# Interface variants of a minibinder against NADH dehydrogenase subunit E

## The starting design and its pose

The starting design was a 71-residue minibinder whose two helices, joined by a loop, lay against a mostly helical surface of NADH dehydrogenase subunit E from Rhodobacterales. All structures were computed, and every statement about binding came from a prediction for the interface, not from a measurement.

Target sequence, possibly one domain of the protein: MRKTMMMAVFMMGLAAPVAANPPLRDVQQIDDALYTVGLANEIRRKCPDISARFFKAISYLRALEDQARELGYSEAEIKAHLESDTEKKRLRARAADEMKAAGYKQNKQGYCALGRAEIAQKTEIGALLRVSR

Starting binder sequence: SDEELDKQFEEYLKLKREEAELMLEMLGVPPDESEFNEEEREFRKQFWKEFDKEMAEKRKEFEEYKKELQQ

On the binder's first helix, L22, M23, M26 and L27 covered a nonpolar patch that included target I58, L61 and L82. On the second, F43, Q46 and F47 lay over target F54, F55 and I58. Around this center, binder E18, E39, E40 and E54 formed salt bridges with target K79, R130, R44 and R62, respectively. A script chose the changes, and each was made on the running best and compared with it.

## The charged borders of the site

Trial 1 introduced E39L in the binder's second helix, where the glutamate had rested against target F54 and paired with target R130. Predicted affinity decreased sharply, and the starting design remained the running best. The variant could not be placed reliably on the target, so its contacts were unknown. Leucine cannot form a salt bridge, which suggested that the pairing with R130 mattered.

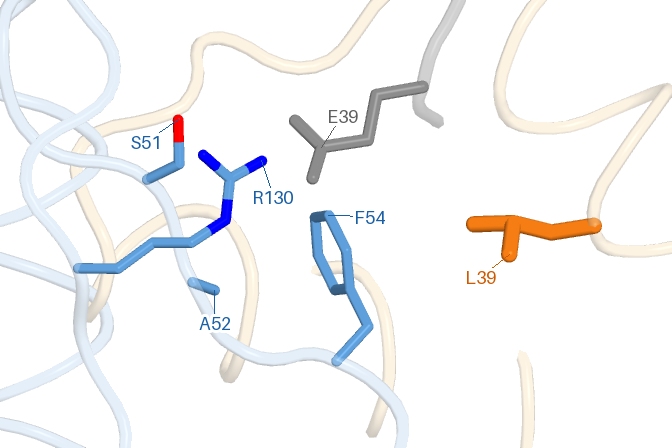
E39L laid onto the earlier design's pose near target F54 and R130, with the old side chain in gray, the new one in orange and target residues in blue. Only one of the repeated predictions is pictured each time, with dashes for its possible hydrogen bonds; the text counts only contacts that most of the models share.

Trial 2 made E19I in the first helix. The glutamate had touched target E65 and lain close to the negative charges of both E65 and E75. A large increase in predicted affinity followed, and the variant became the running best. I19 packed against target E75, I78 and K79. Binder L15 also gained contact with target E75 and A76, and binder K16 paired with target E65, although binder M26 lost target L82. The change probably replaced charge repulsion with useful nonpolar packing.

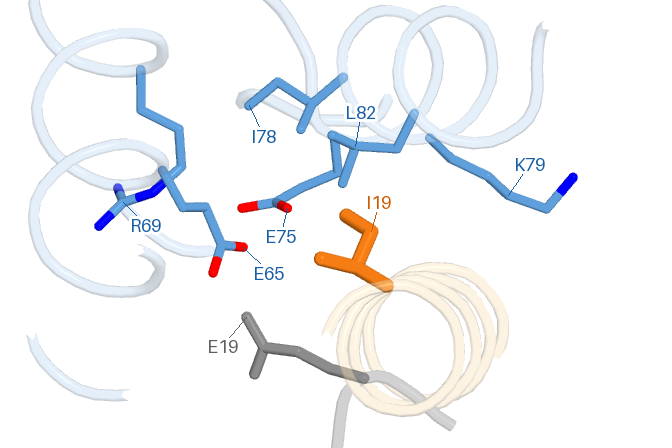
E19I among target E65, E75, I78 and K79.

## Along the first helix

In trial 3, M23R replaced a central binder methionine that lay against target I58, L61, R62 and E65. Predicted affinity fell steeply, and the change was dropped. No dependable bound arrangement emerged. A longer, positively charged side chain was probably hard to accommodate in a partly nonpolar site beside target R62.

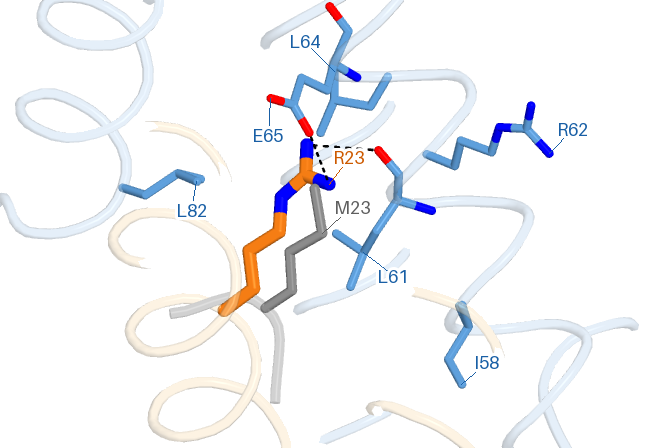
M23R with target I58, L61, R62 and E65.

Trial 4 tested L22F at the adjacent binder position, where leucine contacted target K79, L82 and E83. Predicted affinity decreased, so leucine stayed. The phenylalanine kept L82 and E83 but not K79, and binder M26 lost its backbone hydrogen bond to target N41. The larger ring may have shifted how the helix sat.

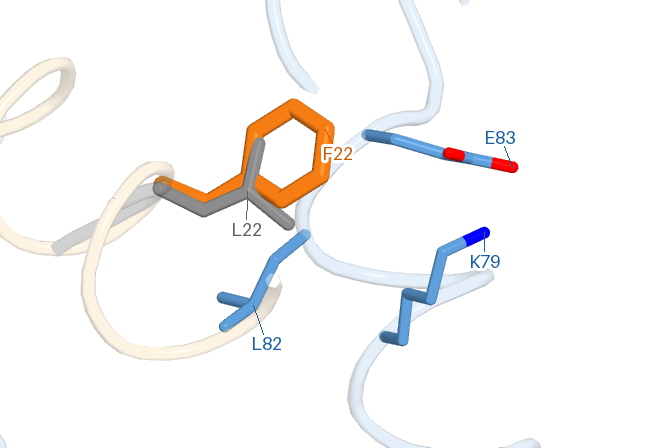
L22F beside target K79, L82 and E83.

Trial 5 reversed a charge with E11K, at an early position of the first helix that had no consistent target contact. Predicted affinity was essentially unchanged, and the change was not kept. The lysine found no stable partner either, consistent with a position outside the interface.

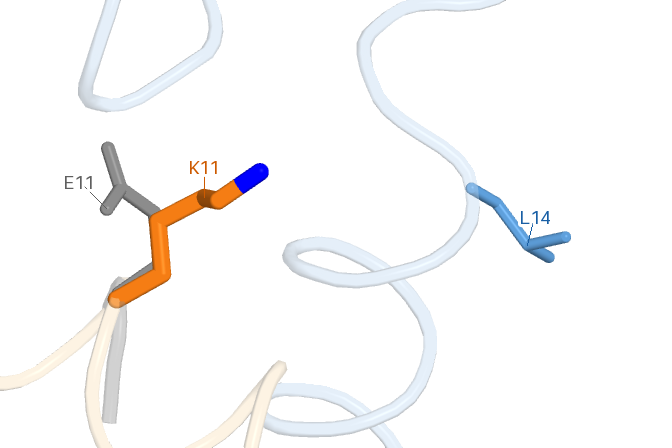
E11K with target L14.

## Binder glutamates facing target R62 and K79

Trial 6 applied E54Q to the second helix, neutralizing the binder residue that formed a salt bridge with target R62. Predicted affinity held about level, and the running best stood. Glutamine only grazed R62. The bridge appeared to add little, as often happens when water competes for a charge pair at the edge of an interface.

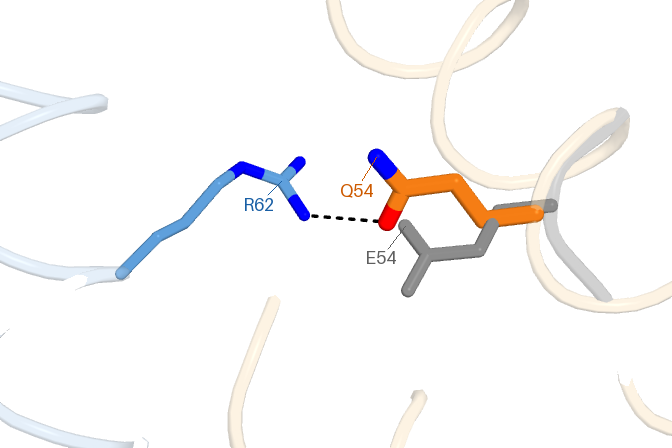
E54Q opposite target R62.

In trial 7, E18Q altered a first-helix glutamate that leaned on target K79 in the running best. There was no appreciable shift in predicted affinity, and glutamate was retained. Q18 made the same contact, suggesting that this packing did not depend on a negative charge.

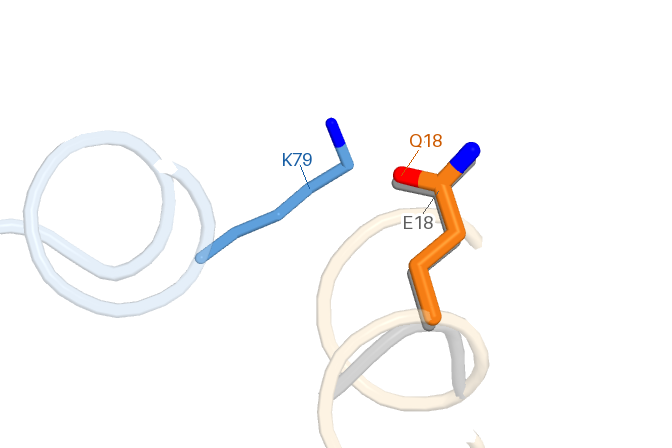
E18Q next to target K79.

## The loop and the end of the first helix

Trial 8 placed F36L in the binder's loop, where phenylalanine had no persistent contact with the target. Predicted affinity increased, and the running best now carried E19I/F36L. Leucine made no persistent contact either, and the only difference noted elsewhere was the loss of a salt bridge between binder K16 and target E75. The contacts did not explain the gain.

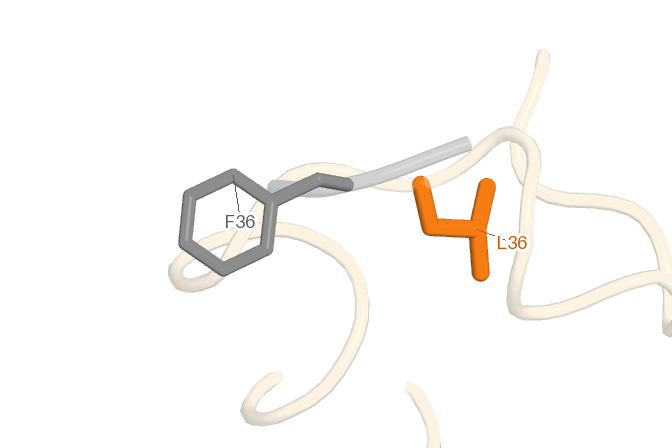
F36L with the old binder laid onto the new pose and no target residue close enough to draw.

Trial 9 introduced L27P at the end of the first helix. The leucine had packed against target A57, I58 and L61, with its backbone hydrogen-bonded to target R44. The variant had lower predicted affinity and was set aside. Proline touched target V37, A57 and L61 but lost I58 and the hydrogen bond, and contacts shifted at binder K16, L22 and M26. Its short, rigid ring probably filled the site less well and distorted the helix end.

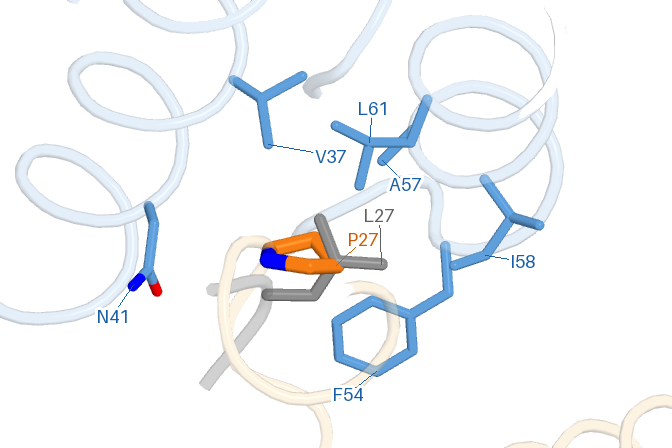
L27P among target V37, A57, I58 and L61.

## The rim around the nonpolar center

Trial 10 made E50M at a second-helix position with no regular partner on the target. Predicted affinity stayed about the same, and the change was not carried forward. Methionine did reach target F55, but extra packing at this peripheral spot appeared to offer little net benefit.

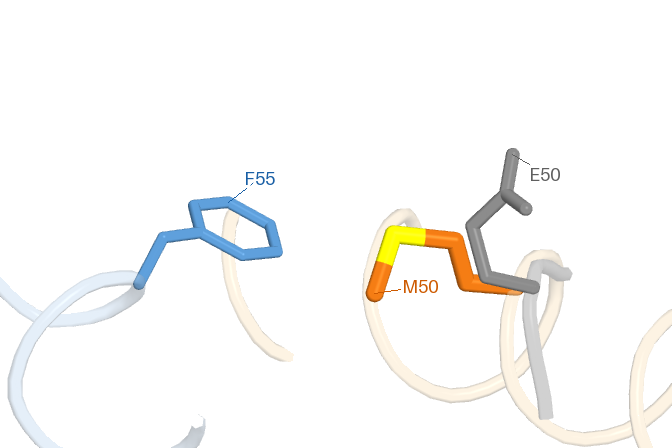
E50M near target F55.

Trial 11 shortened an acidic side chain of the second helix with E40D. The glutamate had bridged to target R44 and lain against target F54. The result was a decrease in predicted affinity, and E40 stayed. Aspartate still touched F54 but no longer paired with R44, while binder E39 lost contact with F54 and binder L27 gained it. Since the charge was preserved, shorter reach was the likely cause.

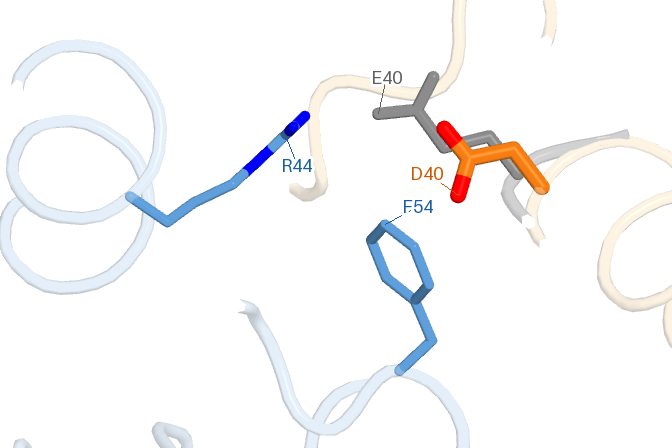
E40D with target R44 and F54.

In trial 12, L15D replaced a first-helix leucine that rested on target E75 and A76. Predicted affinity went down, leaving the running best in place. Aspartate retained only the contact with E75. It offered less nonpolar surface and brought a negative charge toward an acidic residue, either of which could have contributed.

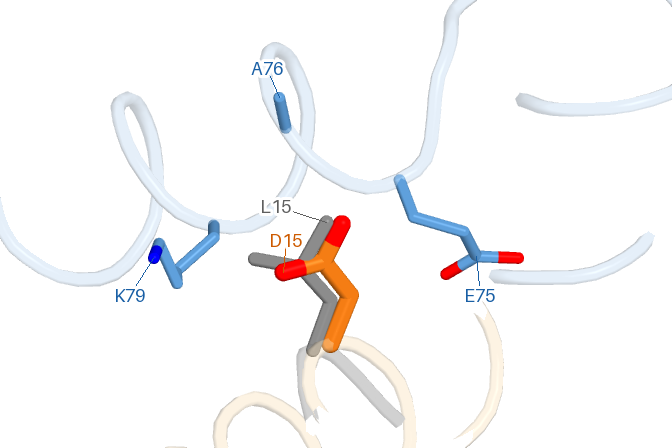
L15D beside target E75, A76 and K79.

## The patch around target I58 and L61

Trial 13 returned to the end of the first helix with L27D, replacing the leucine that covered target A57, I58 and L61 and bonded through its backbone to target R44. The decrease in predicted affinity was large, and the variant was discarded. Its position on the target was too uncertain to assign contacts. Burying a carboxylate among nonpolar groups is costly, and together with L27P the result pointed to a need for a sizeable hydrophobic side chain.

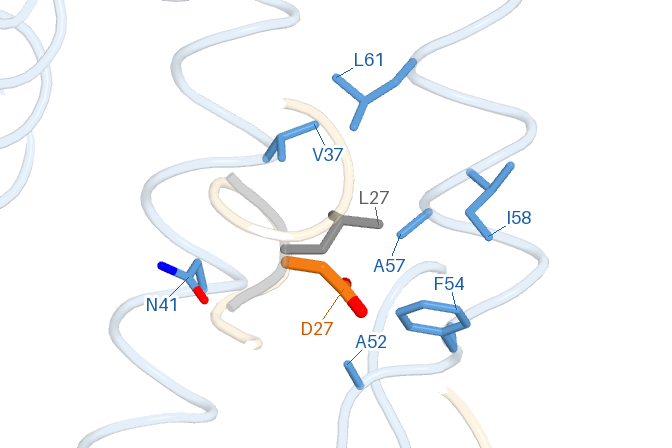
L27D with target F54, A57, I58 and L61.

Trial 14 tested M23Q at the binder methionine that spanned target I58, L61, R62 and E65. Predicted affinity barely moved, and methionine was kept. Glutamine packed only against L61, but it formed hydrogen bonds to the backbone of L61 and to E65, while binder F47 gained contact with target R62. Being neutral, flexible and similar in length to methionine, it plausibly made up for lost packing with polar contacts.

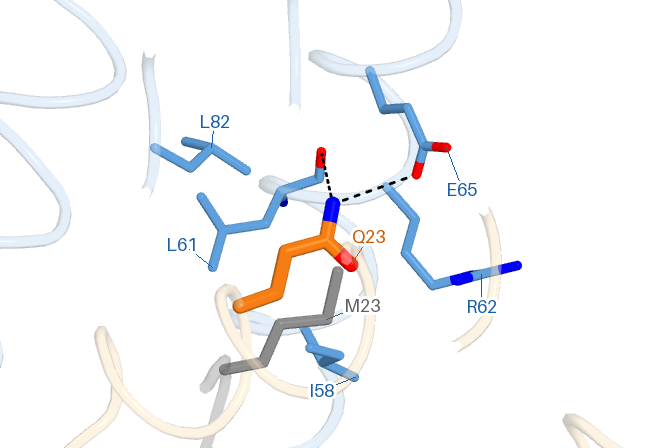
M23Q among target I58, L61, R62 and E65.

Trial 15 made F47I in the second helix, where the aromatic ring had touched target I58. The variant roughly matched the running best in predicted affinity and did not replace it. Isoleucine contacted target F55 as well as I58, and the salt bridge to target R62 passed from binder E54 to binder E50. An aromatic ring seemed unnecessary here.

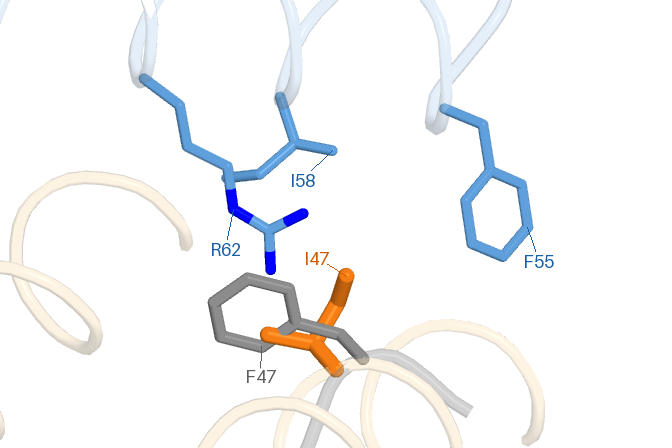
F47I near target F55, I58 and R62.

In trial 16, M23I put a branched side chain in place of the binder methionine lying across target I58, L61, R62 and E65. Predicted affinity dropped markedly, and the change was rejected. Isoleucine reached only L61. Taken with the arginine and glutamine variants, this suggested that the position needed a neutral, flexible chain of about methionine's length, and that hydrophobicity alone was insufficient.

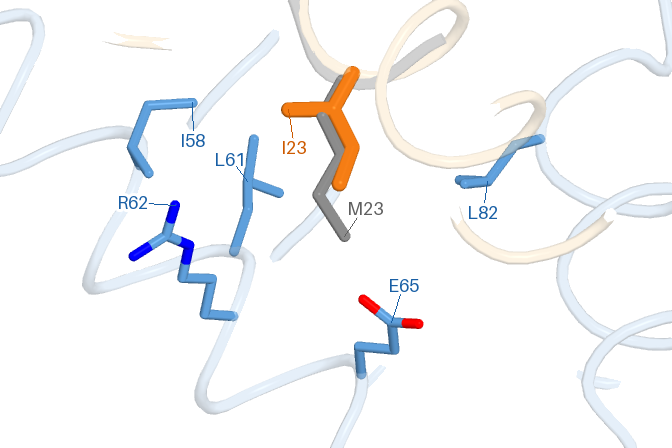
M23I beside target I58, L61, R62 and E65.

## Charged positions on the loop and first helix

Trial 17 reversed a charge in the binder's loop with E35K, at a residue that had no lasting target contact. The effect on predicted affinity was negligible, and the running best was retained. Lysine likewise stayed unengaged. A contact appeared between binder Y65 and target F10, away from the main site, with no evident benefit.

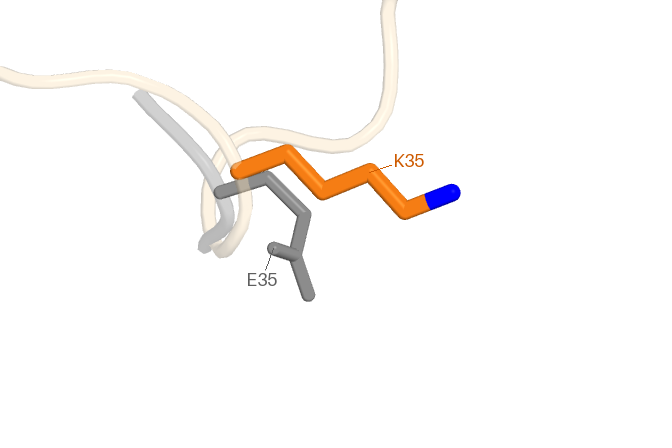
E35K with the old binder laid onto the new pose and no target residue near enough to show.

Trial 18 applied K16R to the first helix, where lysine paired with target E65 but also sat near the positive charges of target R62 and R69. Predicted affinity remained comparable, and lysine stayed. Arginine kept the salt bridge and added packing against R69, while remaining close to both target arginines. The balance of attraction and repulsion was probably little altered.

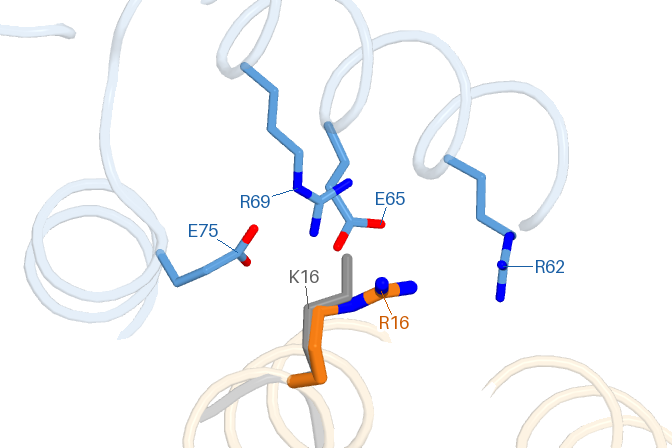
K16R with the old binder laid onto the new pose, near target R62, E65, R69 and E75.

## The aromatic surface at target F54 and F55

Trial 19 introduced F43L in the second helix, replacing a ring nestled against target F54, F55 and I58. Predicted affinity declined, and the change was not adopted. Leucine kept F54 and F55 but fell short of I58. Among other shifts, binder M23 also lost I58, and the backbones of binder L27 and G28 lost their hydrogen bonds to target R44. The ring's bulk probably helped seat both helices.

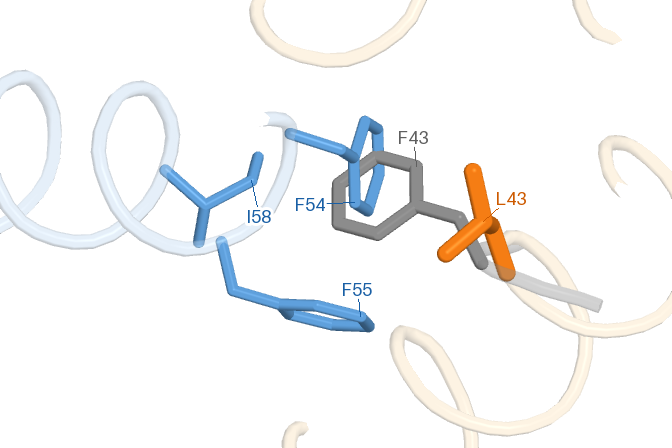
F43L against target F54, F55 and I58.

## The whole interface

The best design overall was E19I/F36L. Its predicted affinity was far higher than that of the starting design, and its interface was modelled with confidence.

Final binder sequence: SDEELDKQFEEYLKLKREIAELMLEMLGVPPDESELNEEEREFRKQFWKEFDKEMAEKRKEFEEYKKELQQ

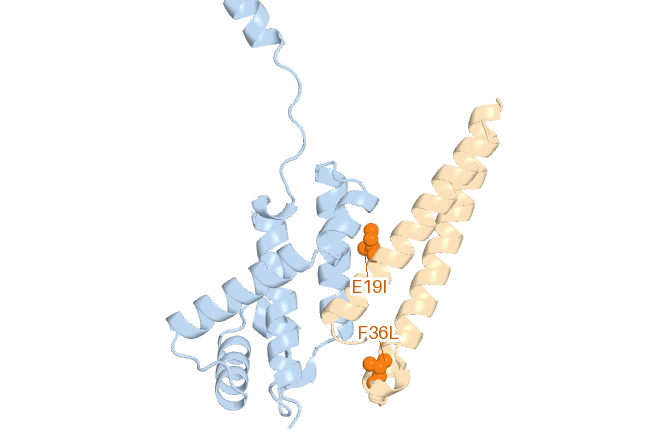
The final complex, with the target in pale blue, the binder in pale orange and the side chains changed by E19I/F36L as orange spheres.

The predictions favored a closely fitted, largely nonpolar center over target F54, F55, A57, I58, L61 and L82. On the binder, this meant leucine rather than phenylalanine at 22, leucine rather than proline or aspartate at 27, and phenylalanine rather than leucine at 43. Position 23 accepted the neutral, flexible chains of methionine and glutamine, but not arginine or isoleucine. Near target E65 and E75, they favored nonpolar over acidic side chains, with leucine at binder position 15 and isoleucine at 19.

At the border, the predictions favored glutamate at binder positions 39 and 40, with the charge and reach to pair with target R130 and R44. Leucine was preferred at loop position 36 for reasons the contacts did not reveal, while binder positions 11, 16, 18, 35, 47, 50 and 54 each tolerated the one change tried. The features to avoid, by these predictions, were charge in the nonpolar center, acids facing the target's acidic residues, side chains that fitted the center poorly, and loss of the salt bridges to target R44 and R130.